# Replacements in a minibinder against a thioredoxin family protein

Target, a thioredoxin family protein from Desulfobulbales: MVSIQIAAPPGSLCKQTEQCIAQLIEDQGLDCSVELVHDFDTIIELGVYAIPGLLIDGTLKSVGRVPEIHELIDWLGLGQAP

Starting binder, 85 residues: GKKKKKSKSEELRALIEKLERYKKMAEILRAQAERLEAAIEALEEEEGADEEAITNLIEQLRDVRMYQRQLQRMIRQAEEMIASQ

The target site combines a hydrophobic patch (Phe40, Ile44, Tyr49, Ile51), acidic Asp41 beside it, and the stretch from Pro9 to Leu13, where a loop enters a helix. Binder helix 1 lies across the patch and Asp41, while helix 2 reaches from Leu13 to Phe40. All structures and effects here come from comparing computed predictions, not from measurement. Each mutant is made from, and compared with, the best design so far, called the baseline.

## p.Tyr22Arg

As long as p.Tyr22Arg is included, the binder is predicted to outbind the baseline. On helix 1, Tyr22 merely rests against target Asp41, whereas arginine forms a salt bridge with it, and binder Leu29 also gains contact with target Phe40. The complementary charge probably explains the gain. This mutant becomes the baseline.

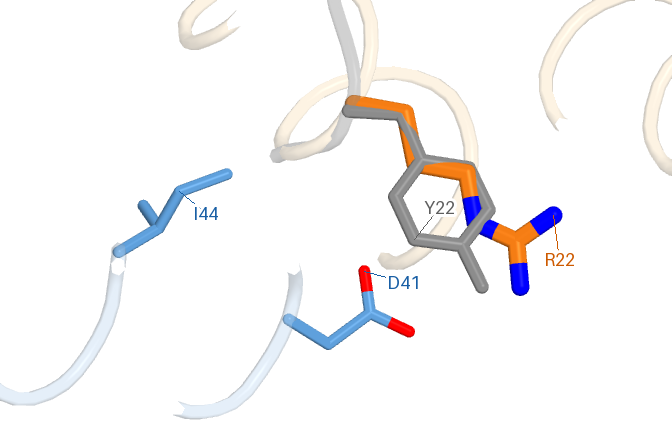
The old binder laid onto the p.Tyr22Arg pose, with the old side chain gray, the new one orange, and target Asp41 and Ile44 blue. Dashes in these pictures mark polar contacts in a single prediction; the description keeps to bonds found in a majority of the models.

## p.Asp63Ser

According to the prediction, p.Asp63Ser makes the binder worse at holding the target. Asp63, on helix 2, hydrogen-bonds to the backbone of target Ser12 and Leu13; serine loses the bond to Leu13. A carboxylate suits the exposed amides at the start of a helix, and a short, neutral hydroxyl seems a poor substitute. Asp63 stays.

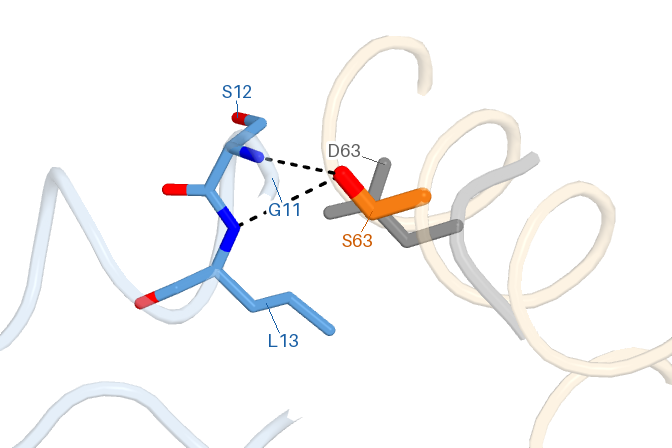
Replacement p.Asp63Ser beside target Gly11, Ser12 and Leu13.

## p.Gln32Ile

Carrying p.Gln32Ile, the binder is expected to bind the target less readily. Gln32, on helix 1, touches target Ala50 and hydrogen-bonds to the Ile51 backbone, which an isoleucine side chain cannot do. The mutant cannot be placed reliably on the target, so this explanation is tentative. Gln32 stays.

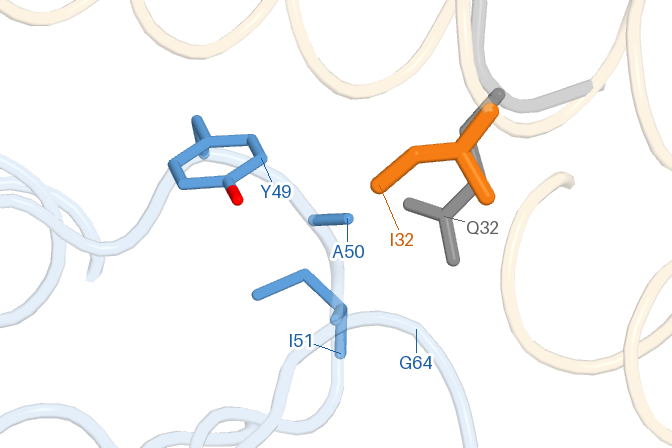
The p.Gln32Ile mutant laid onto the earlier pose, with target Ala50, Ile51 and Gly64.

## p.Arg21Lys/p.Gln32Asn/p.Leu71Met

With p.Arg21Lys/p.Gln32Asn/p.Leu71Met included, the binder is predicted to track the baseline closely. Lys21 still meets target Ile44 but lacks arginine's salt bridge to Glu45. The shorter Asn32 loses the backbone bond and only grazes target Ala50. Met71 takes over leucine's contact with target Phe40, which binder Leu29 leaves. The contacts do not explain why these losses cost so little. The baseline stands.

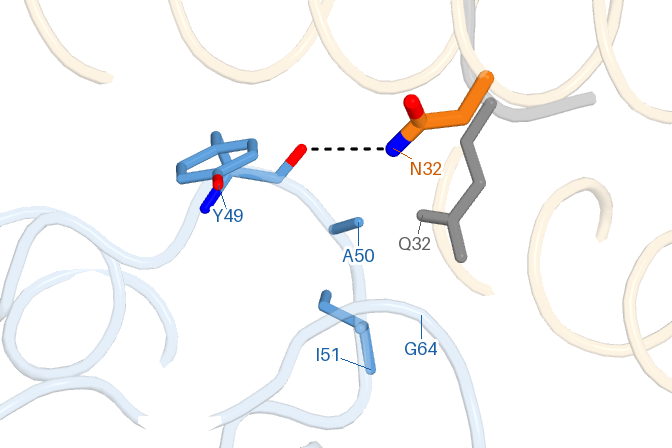
Replacement p.Gln32Asn near target Tyr49, Ala50, Ile51 and Gly64.

## p.Gln70Val

According to the prediction, p.Gln70Val makes the binder no better or worse at holding the target. Both side chains lie against target Phe40 from helix 2, suggesting that the glutamine amide matters little here. Valine is not adopted.

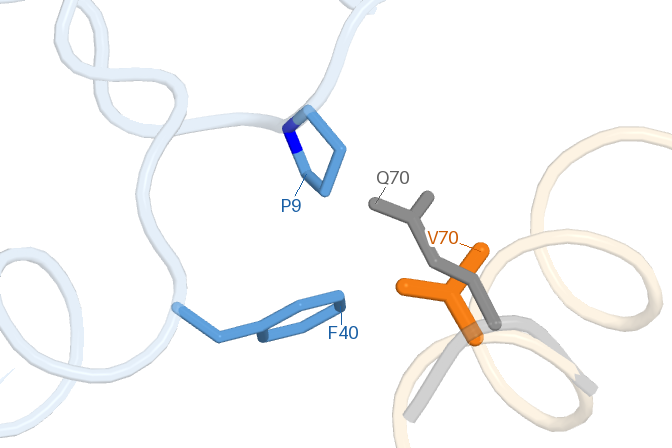
Replacement p.Gln70Val with target Pro9 and Phe40.

## p.Leu29Asp

Given p.Leu29Asp, the modelled binder now binds the target less readily. Leu29, on helix 1, contacts target Phe40, while the mutant has no dependable bound arrangement. A charge is probably costly beside this hydrophobic surface. Leu29 stays.

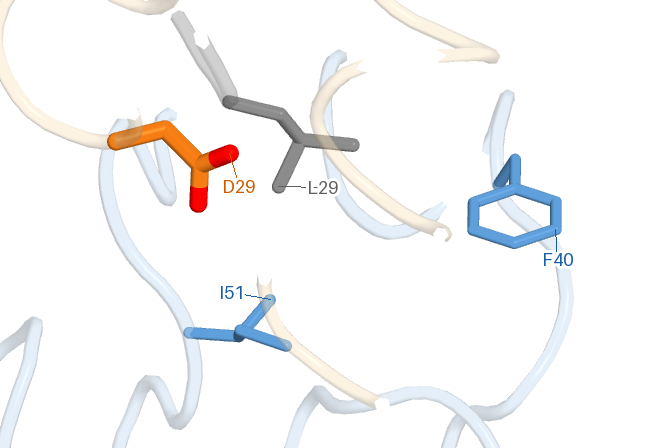
Replacement p.Leu29Asp with target Phe40 and Ile51.

## p.Glu11Arg/p.Tyr67Ser/p.Gln68Ile

With p.Glu11Arg/p.Tyr67Ser/p.Gln68Ile in place, predicted binding stays close to the baseline. Binder positions 11 and 68 make no lasting target contact before or after. On helix 2, Tyr67 spans target Pro9, Phe40 and Ile51, whereas the small serine reaches only Phe40. Why this loss is tolerated is unclear from the contacts. None of the replacements is kept.

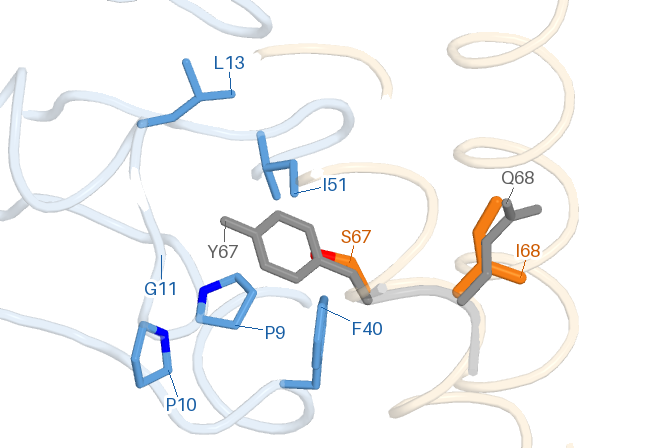
Replacements p.Tyr67Ser/p.Gln68Ile with target Pro9, Phe40 and Ile51.

## p.Arg21Gly

According to the prediction, p.Arg21Gly makes the binder better at holding the target. This helix 1 position gives up its salt bridge to target Glu45 and most of its contact with Ile44. The contacts do not account for the gain, and glycine usually destabilizes a helix. The mutant becomes the baseline.

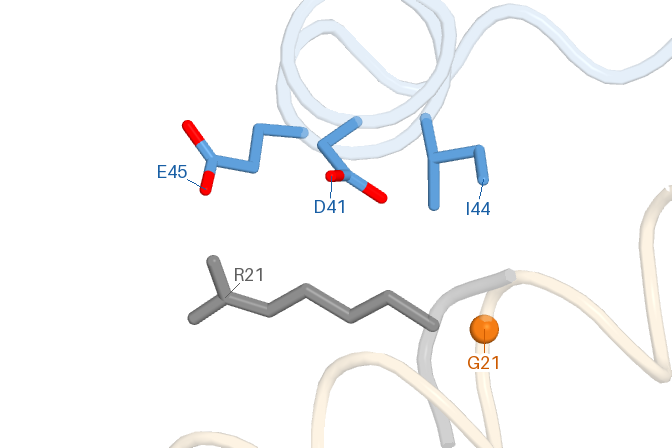
Replacement p.Arg21Gly near target Asp41, Ile44 and Glu45.

## p.Ile28Ala/p.Gln60Ser/p.Met66Lys

Bearing p.Ile28Ala/p.Gln60Ser/p.Met66Lys, the binder is predicted to bind the target more readily. Ala28 keeps contact with target Tyr49, which binder Lys24 and Met25 now also reach, and binder Gln32 gains contact with target Ala50. On helix 2, Ser60 scarcely reaches target Leu13, but Lys66 hydrogen-bonds to the backbone of target Pro10, which methionine only brushed. A smaller residue 28 may let helix 1 settle closer, although no replacement is isolated. All three enter the baseline.

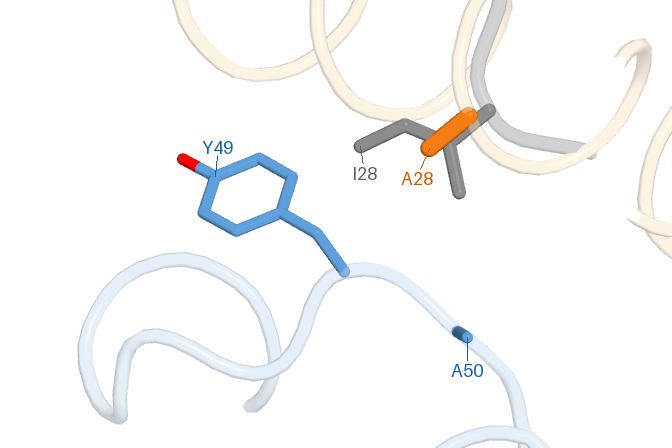
Replacement p.Ile28Ala beside target Tyr49 and Ala50.

## p.Asp63Ile/p.Tyr67Trp/p.Gln70Leu

As long as p.Asp63Ile/p.Tyr67Trp/p.Gln70Leu is included, the binder is expected to fall far short of the baseline. Ile63 touches target Leu13 but forfeits the backbone bonds to Ser12 and Leu13. Trp67 adds contact with target Ala8 but loses the bonds that Tyr67 makes to the target backbone at Pro9 and Pro10. Leu70 meets target Phe40 more fully, while binder Lys24 and Met25 leave target Tyr49. Added hydrophobic contact apparently cannot repay the lost hydrogen bonds. The baseline stands.

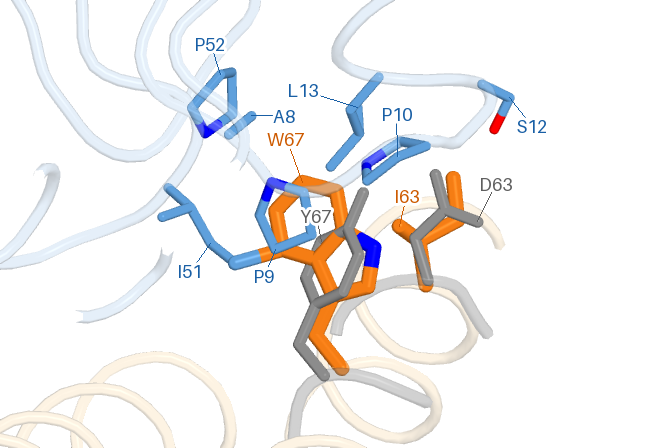
Replacements p.Asp63Ile/p.Tyr67Trp with target Ala8, Pro9, Pro10, Ser12 and Leu13.

## p.Arg22Asn/p.Leu29Ile/p.Met74Tyr

According to the prediction, p.Arg22Asn/p.Leu29Ile/p.Met74Tyr makes the binder much worse at holding the target. Asn22 loses the salt bridge to target Asp41, binder Tyr67 loses its backbone bonds, and binder Lys24 leaves target Tyr49. Tyr74 stays on target Phe40 and adds a hydrogen bond to Asp41, while binder Ile29 and Val64 meet target Ala50 and Ile51, respectively. The polar losses probably outweigh these gains, but no single replacement can be blamed. None is kept.

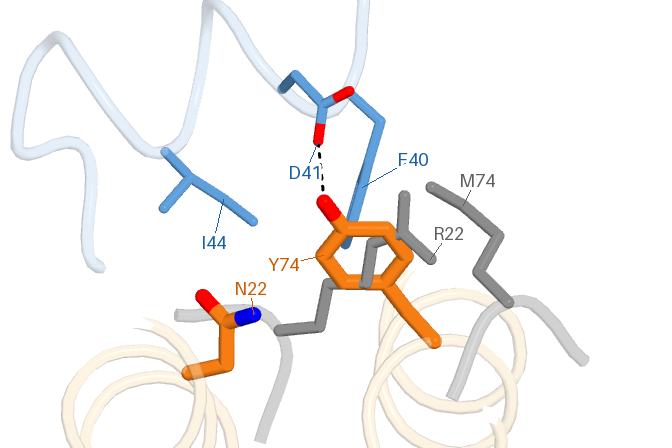
Replacements p.Arg22Asn/p.Met74Tyr with target Phe40, Asp41 and Ile44.

## p.Met25Leu/p.Asp63Ser/p.Tyr67Ile

Carrying p.Met25Leu/p.Asp63Ser/p.Tyr67Ile, the modelled binder binds the target less readily. Leu25 and Ile67 preserve their predecessors' hydrophobic contacts, but positions 63 and 67 lose their bonds to the target backbone, although Ser63 hydrogen-bonds to target Ser12. Shifts elsewhere, including a new bond from binder Gln32 to the backbone of target Gly64, apparently do not compensate. The result agrees with p.Asp63Ser alone, and the baseline stands.

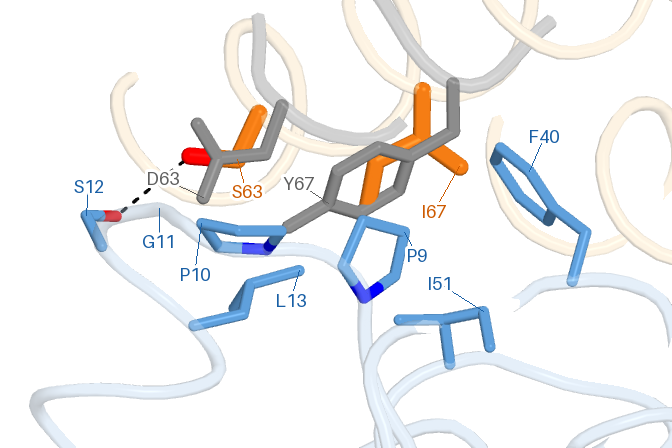
Replacements p.Asp63Ser/p.Tyr67Ile with target Pro9 to Leu13, Phe40 and Ile51.

## p.Arg22Leu

With p.Arg22Leu included, the binder is predicted to underperform the baseline by a wide margin. Leucine trades the salt bridge with target Asp41 for contact with Ile44. Binder Gln32 and Asp63 also lose packing against target Ala50 and Leu13. Binder Lys18 now pairs with Asp41 without rescuing the design, which suggests that the charge is better supplied from position 22. Arg22 stays.

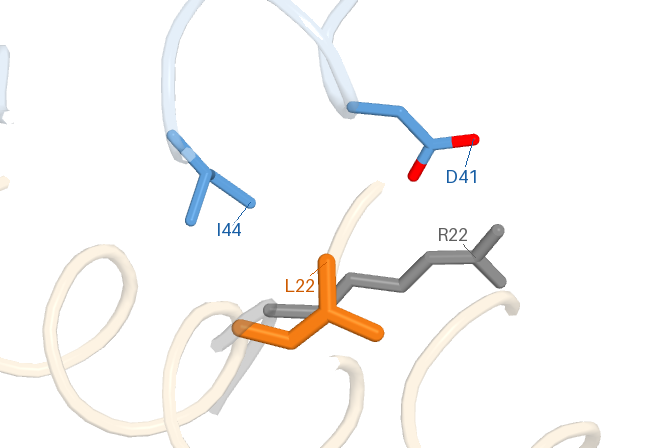
Replacement p.Arg22Leu beside target Asp41 and Ile44.

## p.Ser60Gln

According to the prediction, p.Ser60Gln leaves the binder's hold on the target about the same. The longer glutamine restores the original contact with target Leu13, which seems to add little by itself. The baseline keeps Ser60.

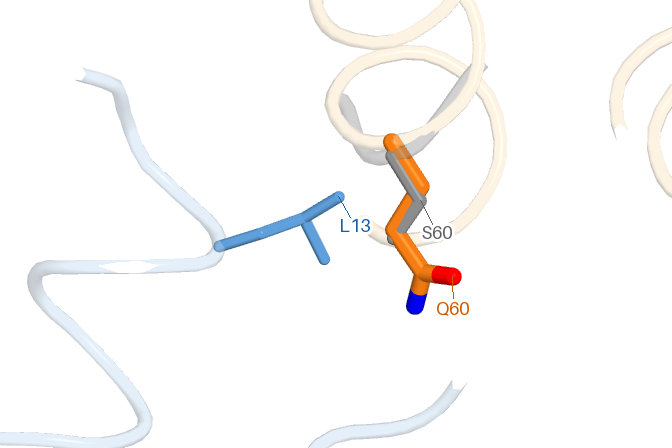
Replacement p.Ser60Gln beside target Leu13.

## p.Lys24Ile

Given p.Lys24Ile, the binder is expected to bind the target as before. Lys24 lies against target Tyr49, whereas the shorter, branched isoleucine finds no consistent partner. That contact appears dispensable. The baseline is unchanged.

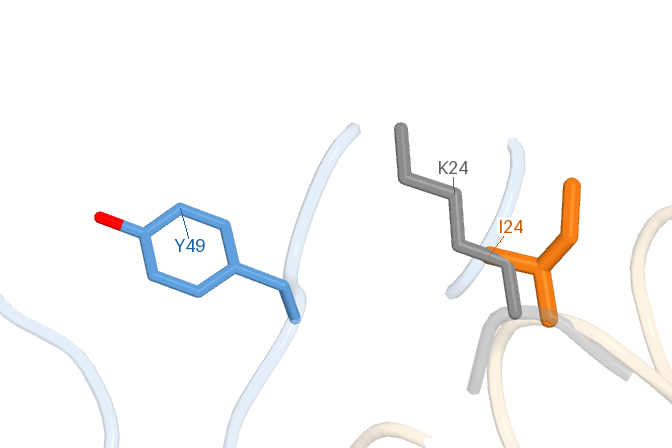
Replacement p.Lys24Ile near target Tyr49.

## p.Ala28Gly/p.Ser60Gln/p.Leu71Met

As long as p.Ala28Gly/p.Ser60Gln/p.Leu71Met is included, the binder is predicted to outbind the baseline. Lacking alanine's methyl group, Gly28 only skims target Tyr49. Gln60 regains target Leu13, Met71 replaces leucine against target Phe40, and binder Gln32 leaves target Ala50. Gln60 alone changes little, and neither other replacement is tested singly, so the source of the gain is unresolved. All three are kept.

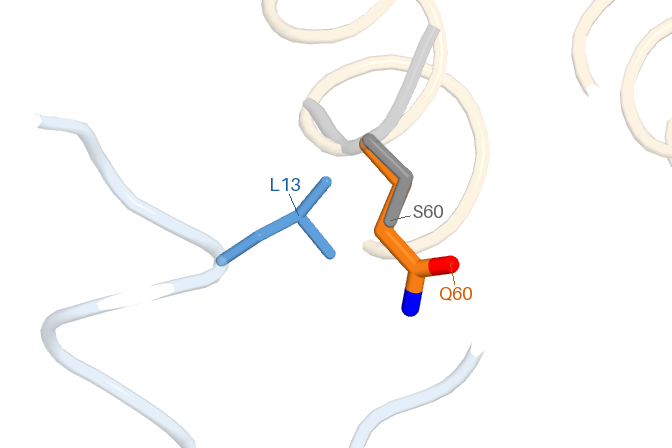
Replacement p.Ser60Gln with target Leu13.

## The resulting design

The best design overall is p.Arg21Gly/p.Tyr22Arg/p.Ile28Gly/p.Met66Lys/p.Leu71Met, which has a confidently modelled interface and is predicted to bind far better than the start.

Final binder: GKKKKKSKSEELRALIEKLEGRKKMAEGLRAQAERLEAAIEALEEEEGADEEAITNLIEQLRDVRKYQRQMQRMIRQAEEMIASQ

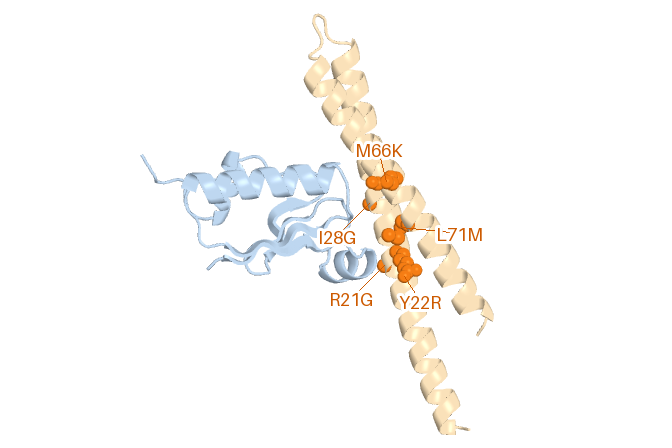
The whole final complex, with the target pale blue, the binder pale orange, and side chains that differ from the start as orange spheres.

## What this target wants from a binder

The predictions favor well-placed polar groups around a hydrophobic center. The clearest preferences are binder Arg22, pairing with target Asp41, and binder Asp63, bonding to the target backbone at Ser12 and Leu13. Binder Gln32 likewise reaches the backbone of target Ile51 and Gly64. Binder Tyr67 combines ring packing with backbone bonds to target Pro9 and Pro10, although it is never changed alone and one combination tolerates serine.

In the center, flexible nonpolar side chains fit: binder Met25 covers target Phe40, Ile44 and Tyr49, and binder Met71 and Met74 also meet Phe40. Glycine is favored at binder position 21, and small residues at 28 accompany gains, though only in combination. Binder positions 24, 60 and 70 tolerate the single replacements tried.

The predictions disfavor a neutral residue at binder position 22, aspartate at 29, isoleucine at 32 and the loss of aspartate at 63. More broadly, they discourage exchanging hydrogen bonds to the target backbone for hydrophobic bulk.